# Substitutions in an antibody Fv against YhbY

The surface covered by this antibody Fv was largely helical, with small and aliphatic side chains lying among acidic ones and charged loop residues alongside. It belongs to YhbY, an RNA-binding ribosome assembly protein from Pseudomonadota. All structures and binding effects described here were computed, and would need confirming by experiment.

Target sequence: MSTLLTSAQTRFLRGQAHDLKAMLQVGGKGVTDALVAEIDLALEHHELIKVKVAAEDREARDAMISDLADRTGAALVQRIGHTAVLYRQSKDKRQIVLPRN

Starting Fv: VH: EVQLVQSGAEVKKPGESLKISCKGSGYIFTSYLIGWVRQMPGKGLEWMGIIYPRLSYTRYSPSFQGQVTISADKSITTAYLQWSSLKASDTAMYYCARFSLSYKEQYWGQGTLVTVSS VL: DIVMTQTPLSSPVTLGQPASISCRSSQSIEKDDPFSYLSWLQQRPGQPPRLLIYDISKRASGVPDRFSGSGAGTDFTLKISRVEAEDVGVYYCMQASFFTLTFGGGTKVEIK

Folding the sequences together gives this model.
Amino acid sequence: MSTLLTSAQTRFLRGQAHDLKAMLQVGGKGVTDALVAEIDLALEHHELIKVKVAAEDREARDAMISDLADRTGAALVQRIGHTAVLYRQSKDKRQIVLPRN
Amino acid sequence: EVQLVQSGAEVKKPGESLKISCKGSGYIFTSYLIGWVRQMPGKGLEWMGIIYPRLSYTRYSPSFQGQVTISADKSITTAYLQWSSLKASDTAMYYCARFSLSYKEQYWGQGTLVTVSS
Amino acid sequence: DIVMTQTPLSSPVTLGQPASISCRSSQSIEKDDPFSYLSWLQQRPGQPPRLLIYDISKRASGVPDRFSGSGAGTDFTLKISRVEAEDVGVYYCMQASFFTLTFGGGTKVEIK
Repeated sequence: MSTLLTSAQTRFLRGQAHDLKAMLQVGGKGVTDALVAEIDLALEHHELIKVKVAAEDREARDAMISDLADRTGAALVQRIGHTAVLYRQSKDKRQIVLPRN
Repeated sequence: EVQLVQSGAEVKKPGESLKISCKGSGYIFTSYLIGWVRQMPGKGLEWMGIIYPRLSYTRYSPSFQGQVTISADKSITTAYLQWSSLKASDTAMYYCARFSLSYKEQYWGQGTLVTVSS
Repeated sequence: DIVMTQTPLSSPVTLGQPASISCRSSQSIEKDDPFSYLSWLQQRPGQPPRLLIYDISKRASGVPDRFSGSGAGTDFTLKISRVEAEDVGVYYCMQASFFTLTFGGGTKVEIK
């Protein structure tokens, strides 16, 4: 199940993500089981991450991003060109305090 | 409290199969990694592989790829290590360990001694 | 593949004196690297390993103050400020990156 965010929480996270650099990239093999596992670990460590998605077709890119979010249970905070911002609250390294509305 | 309880010691002959277990309790099984570690008599620790039950994802050390199978049964919160055909060189202590996803917590099973001799 | 090299192999120590154990990695490990982690484990005789230090320098729960970790880049150190009888055992550094783990060869601490 994907993480659910309010509009205020999404705006807050977009601000937090502004200066982040992409941590991981979807390569020529697409969305592999190994990549999903690595993104899951990155979310647990950082909660908020950027991922580059190298698909030139917009529909393929959006499908890959949706697949990543669904399989990791992350919220899609933002899409910036070929970059997706994902968020998931960490179970053992909680860092980001979300606004309450 | 977190506990990892491994199956009992095994005495086997070369060529026999074996599946040893590591039952976790006191935590959400799918939220943590389970690793298997070999320790040959008088030797150091060797990582064999790791499983992430939430995603049914395994990664093997290159030295153990194709030599063992790591699996888990989420319904009984148990991880497994198995051989299809044991060798005398498989004689060792085998540990399971639970790692948090950020590697800041570890819990270790008590070990399973496997002795393979003719 | 990352290689972890520990020195010394054996460290006989007089009770109450310090011990220092070194671990060198073949690749740089940074404290804020989101994908590379350095830990220290203790294995007492006849027991499974236990975590002493995580994230290079942070003590795990229940680990006495006499254990400290330090280092950066490729060089890391575990120090025991005053060795006690219960500290006898083998110490391992451990590197983890995503789903791969690498142990150092171990350092035996014993009372002379």

Binder residues are marked VH or VL, and numbering runs sequentially along each chain. Each candidate was made from the running best, initially the starting Fv, and compared with it.

## VL P34E

VL P34, in CDR-L1, rested against target H46. With glutamate there, predicted affinity was severely compromised. No reliable bound structure emerged, so it is only an inference that this site disfavors a charged side chain.

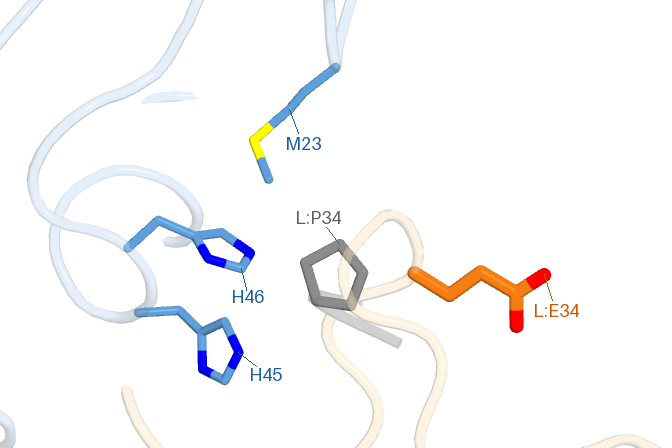
VL P34E near target M23, H45 and H46, with the old side chain gray, the new one orange and target residues blue. In every panel, a dashed line is a polar contact in that particular model; the text goes by what most predictions agree on, which may be fewer bonds.

## VH L55N

VH L55, in CDR-H2, lay against target V36 and A37. Bearing asparagine instead, the Fv was predicted to bind far less strongly. It could not be placed with confidence, and a polar amide probably suited these nonpolar neighbors poorly.

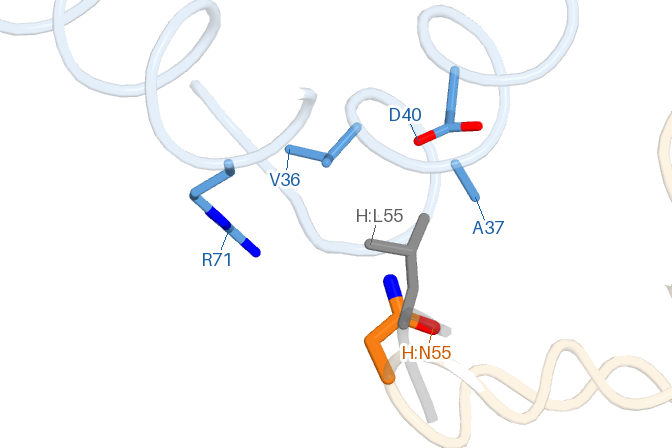
VH L55N laid onto the earlier pose, with target V36, A37, D40 and R71.

## VH R54T

VH R54, in CDR-H2, formed a salt bridge with target D40 while lying near the like charge of target R88. Once threonine replaced it, binding was expected to fall sharply. The bound arrangement was uncertain, but losing the salt bridge plausibly outweighed any relief from repulsion.

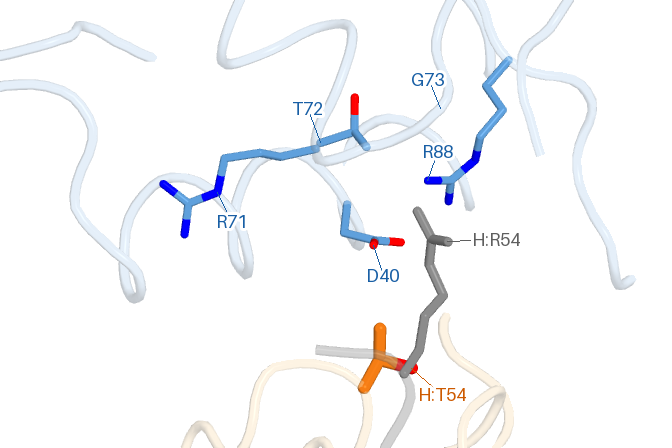
VH R54T with target D40, R71 and R88.

## VH Y57H

The ring of VH Y57, in CDR-H2, covered target A34 and A37. The histidine candidate greatly underperformed the running best in predicted binding. It gave no dependable complex; a smaller, more polar ring may cover the alanine methyl groups less well.

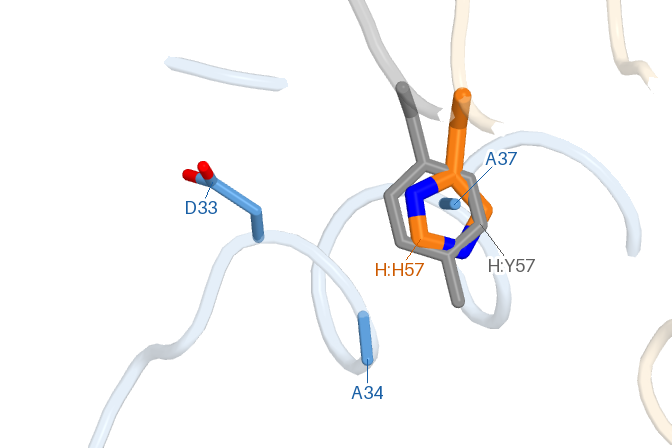
VH Y57H with target D33, A34 and A37.

## VH L55K

Lysine next replaced the leucine that touched target V36 and A37. Following this substitution, the Fv was predicted to bind much less tightly. Its placement was unresolved, though the cost of partly burying a charge against nonpolar residues is a likely explanation.

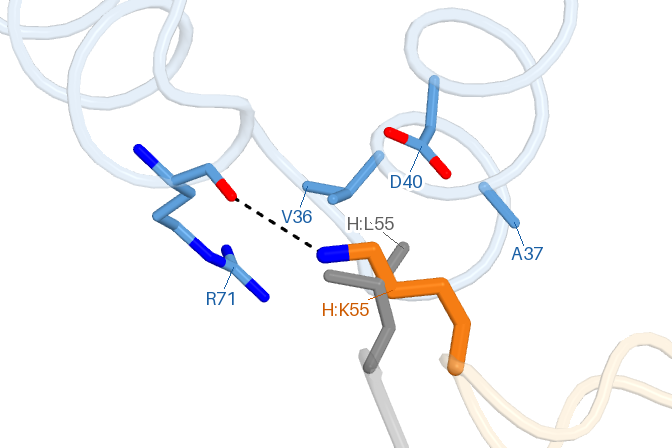
VH L55K with target V36, A37, D40 and R71.

## VH Y52P

VH Y52, in CDR-H2, both leaned on target D40 and hydrogen-bonded to it. Computed affinity for the proline candidate was heavily compromised, and no trustworthy pose was found. Proline lacks the aromatic ring and hydroxyl behind those contacts and may also have distorted the loop.

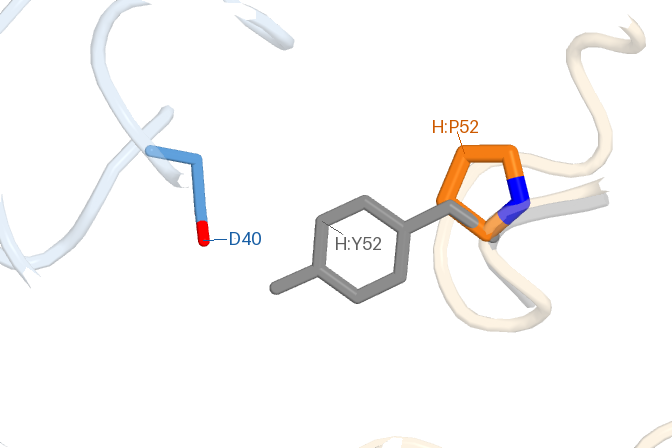
VH Y52P laid onto the earlier pose, with target D40.

## VH L101D

VH L101, in CDR-H3, nestled against target L41 and E44. Carrying aspartate there, the Fv bound far more weakly in the model. Its contacts could not be established, but a carboxylate would presumably match the leucine poorly and repel the glutamate.

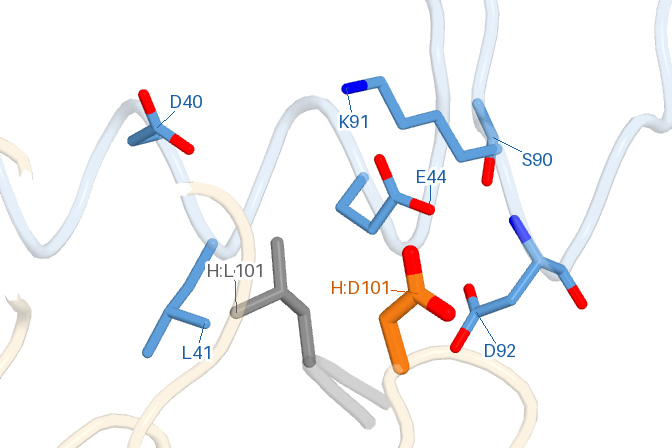
VH L101D laid onto the earlier pose, with target residues including D40, L41, E44 and D92.

## VL F99W

VL F99, in CDR-L3, made nonpolar contact with target A37 and L41. With tryptophan in its place, binding was expected to drop far below the running best. No convincing complex formed, perhaps because the larger ring did not fit against the helix.

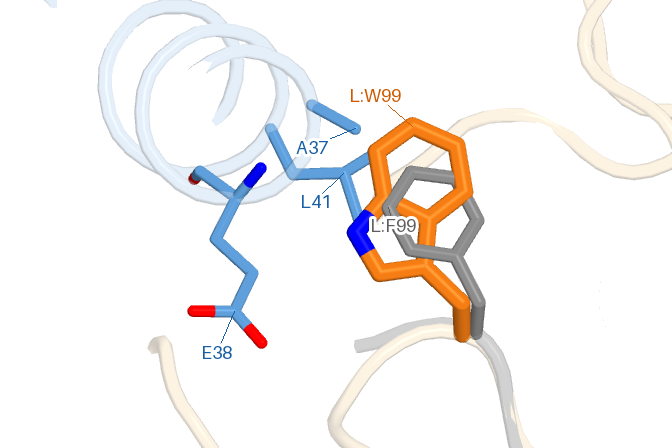
VL F99W laid onto the earlier pose, with target A37, E38 and L41.

## VH Y57G

Glycine removed the side chain that covered target A34 and A37. In predicted binding, this candidate stood far behind the running best, and its pose was uncertain. Together with the histidine result, this suggested that the alanines need the broad cover tyrosine provides.

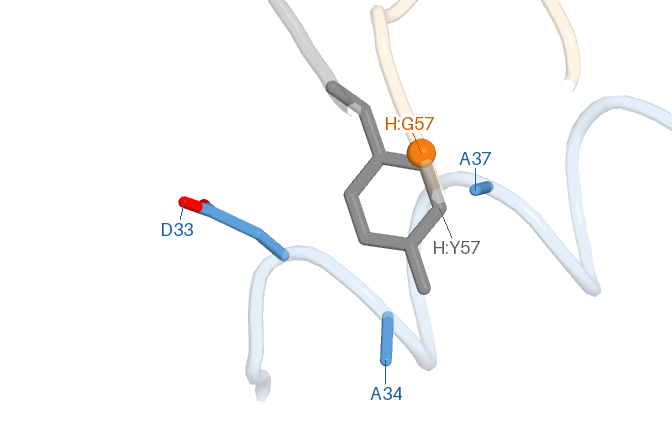
VH Y57G with target D33, A34 and A37.

## VH R54L

Leucine replaced the arginine paired with target D40. After this change, the Fv was expected to bind much less tightly, and it could not be positioned reliably. Neither polar threonine nor hydrophobic leucine stood in for arginine, which pointed to a need for its charge and reach.

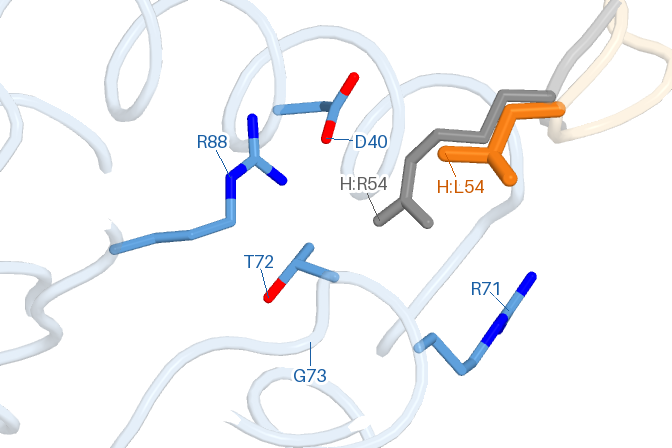
VH R54L with target D40, R71 and R88.

## VH K104Q

VH K104, in CDR-H3, touched target D92 and hydrogen-bonded to its backbone. Predicted affinity improved with glutamine, which lay against target K93 instead. Removing a positive charge near that lysine may have been worth more than the lost hydrogen bond. This candidate became the running best.

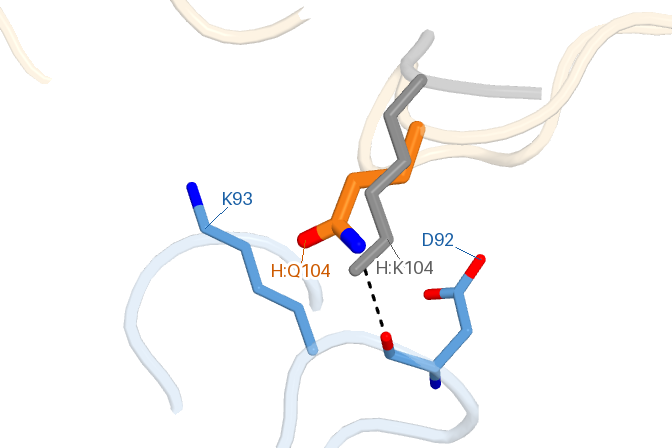
VH K104Q with target D92 and K93.

## VL F99I

In the new running best, VL F99 contacted target A37, E38 and L41. Bearing isoleucine, the Fv was predicted to bind less strongly. The new side chain only grazed target L41, while VL P34 lost its packing against target H46 and VL F98 against target L24. Phenylalanine was kept, apparently fitting a space that isoleucine underfilled and tryptophan overfilled.

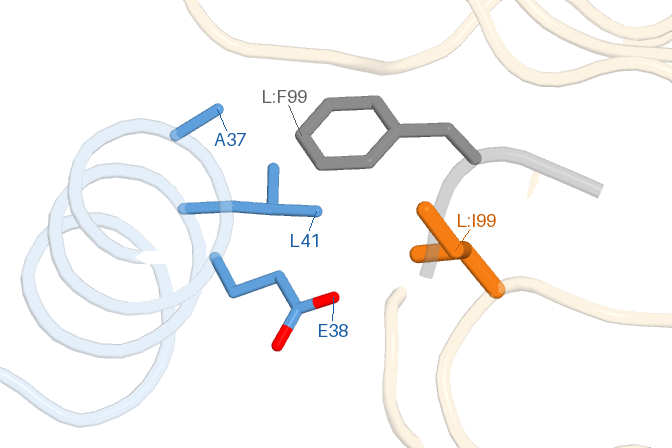
VL F99I with target A37, E38 and L41.

## VL P34I

VL P34 now touched target M23 and H46, and its backbone hydrogen-bonded to the latter. Once isoleucine was introduced, binding was expected to stay about level. The hydrogen bond and target M23 contact survived, although packing against target H46 disappeared and VL F35 parted from target L24. The site seemed to accept another nonpolar residue more readily than glutamate, but proline was retained.

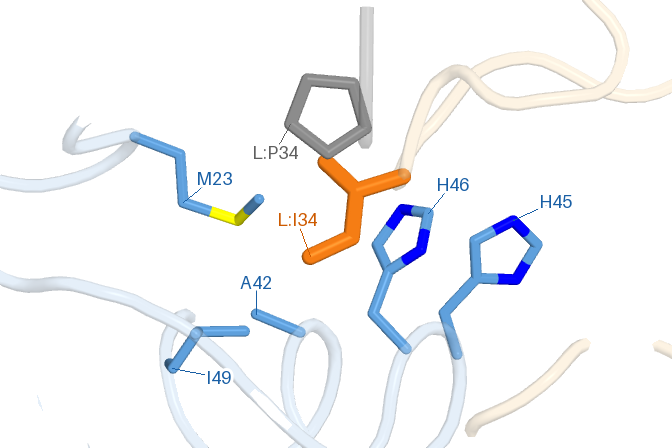
VL P34I with target M23, A42, H45, H46 and I49.

## VL D33S

VL D33, in CDR-L1, had no persistent contact with the target. The serine candidate roughly matched the running best in predicted binding. Serine merely brushed target H46, consistent with a peripheral position, and was not carried forward.

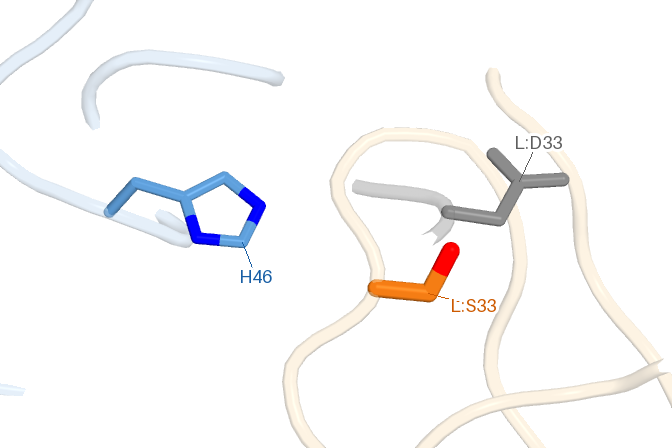
VL D33S with target H46.

## VH L55I

The leucine against target V36 and A37 was exchanged for its isomer. Following this substitution, modelled binding was far weaker. Isoleucine kept both contacts and also reached target D33, so the contacts did not explain the loss. Branching closer to the backbone may have strained the local fit.

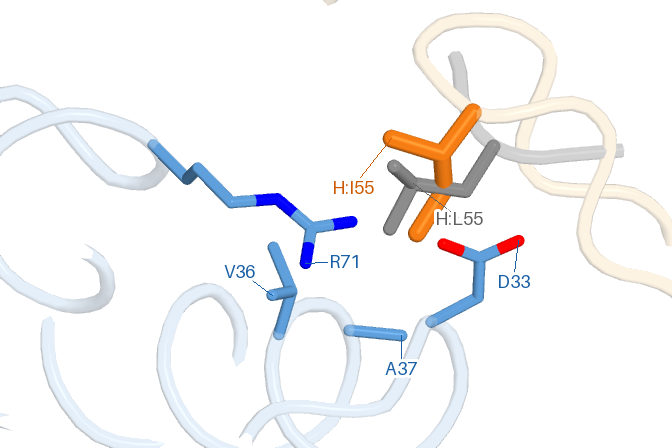
VH L55I with target D33, V36, A37 and R71.

## VH S100P

VH S100, in CDR-H3, hydrogen-bonded to target D92. Computed affinity improved with proline, which made no lasting target contact itself. Instead the pose shifted: VH I28 met target D92, and VH S31 gained packing and a hydrogen bond with target E44. Meanwhile VH Y52 left target A37, VH L55 left target V36, and VH R54 lost a hydrogen bond to the backbone of target R71.

Proline probably acted indirectly, restricting CDR-H3 in a way that brought CDR-H1 further into the interface. It joined VH K104Q in the running best.

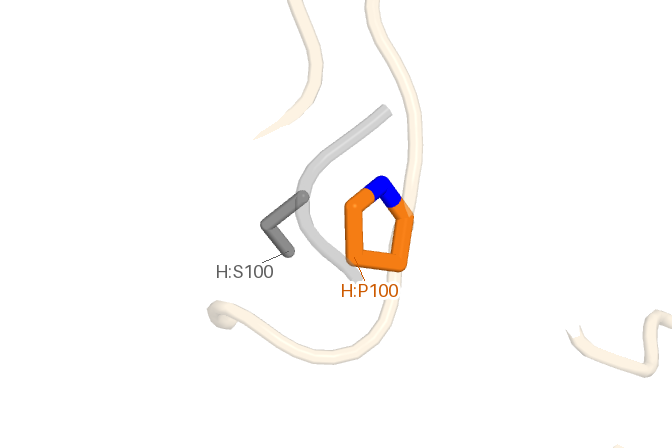
VH S100P with the old binder laid onto the new pose and no target residue close enough to be drawn.

## VH S31R

VH S31, in CDR-H1, now touched target E44 and D92 and hydrogen-bonded to the former. Bearing arginine, the Fv was predicted to bind less strongly, so serine stayed.

Arginine formed a salt bridge with target E44, hydrogen-bonded to that residue's backbone and touched target K93, while its own backbone bonded to target H45. Elsewhere, VH R54 packed against target D40 and moved away from target K91, but VH Y32 lost its packing against target D92. That loss, or the cost of confining a long cationic side chain beside a lysine, may have outweighed the gains.

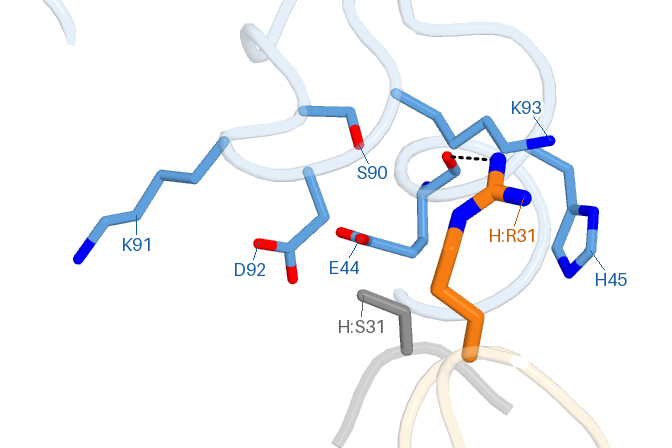
VH S31R with target residues including E44, H45, D92 and K93.

## VH L55Y

In the shifted pose, VH L55 rested on target A37 and D40. With tyrosine substituted, binding was expected to decrease greatly, and leucine was retained. Tyrosine kept both contacts, reached target V36 and hydrogen-bonded to target D40. VH Y52, VH P100 and VL P34 also gained contacts with target A37, H45 and M23, respectively. These additions did not account for the outcome, but the losses with asparagine, lysine, isoleucine and tyrosine together suggested a requirement for leucine's particular shape.

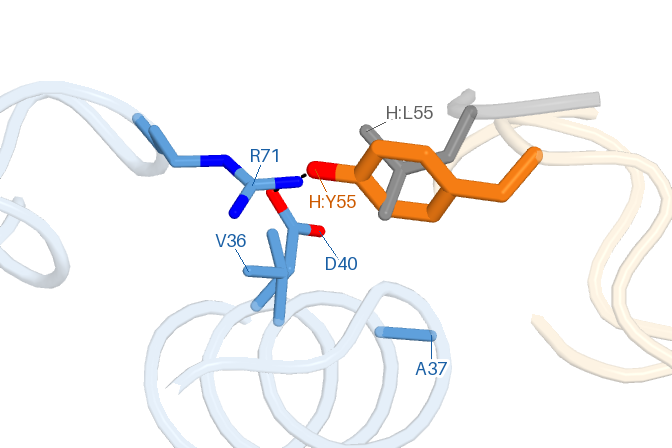
VH L55Y with target V36, A37, D40 and R71.

## The final design: VH S100P/K104Q

The overall best carried VH S100P/K104Q. Its predicted binding was far better than that of the starting Fv, and its interface was modelled with confidence.

Final Fv: VH: EVQLVQSGAEVKKPGESLKISCKGSGYIFTSYLIGWVRQMPGKGLEWMGIIYPRLSYTRYSPSFQGQVTISADKSITTAYLQWSSLKASDTAMYYCARFPLSYQEQYWGQGTLVTVSS VL: DIVMTQTPLSSPVTLGQPASISCRSSQSIEKDDPFSYLSWLQQRPGQPPRLLIYDISKRASGVPDRFSGSGAGTDFTLKISRVEAEDVGVYYCMQASFFTLTFGGGTKVEIK

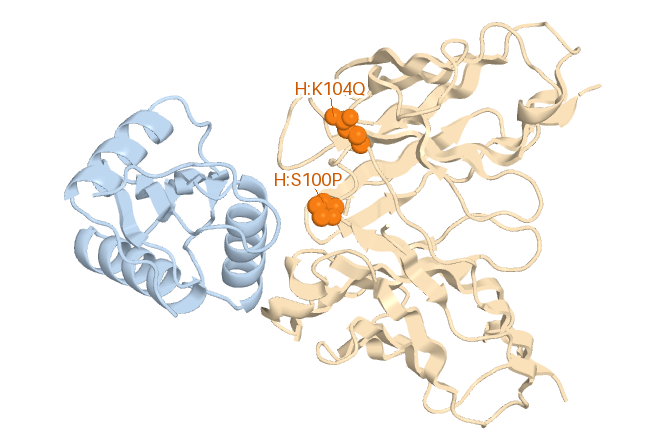
The whole final complex, with the target pale blue, the binder pale orange and the VH S100P/K104Q side chains as orange spheres.

## What YhbY wants from a binder

The predictions favor closely fitted nonpolar cover for the target helix: leucine at VH 55 and tyrosine at VH 57 around target A37, and phenylalanine at VL 99 across target A37 and L41. They also favor keeping the partners of target D40, a hydrogen-bonding tyrosine at VH 52 and an arginine at VH 54. VH R59 paired with target E38 as well, although its contribution was not tested.

Near target E44, D92 and K93, the preferred residues are serine over arginine at VH 31, neutral glutamine over lysine at VH 104, and proline at VH 100, probably for loop shape. VL 33 tolerated serine and VL 34 isoleucine, without predicted benefit.

The predictions argue against placing charges at the nonpolar contacts made by VH 55, VH 101 and VL 34, resizing the aromatic residues on the helix, or giving up the salt bridge to target D40. They also caution against judging a substitution by its added contacts, which repeatedly accompanied weaker computed binding.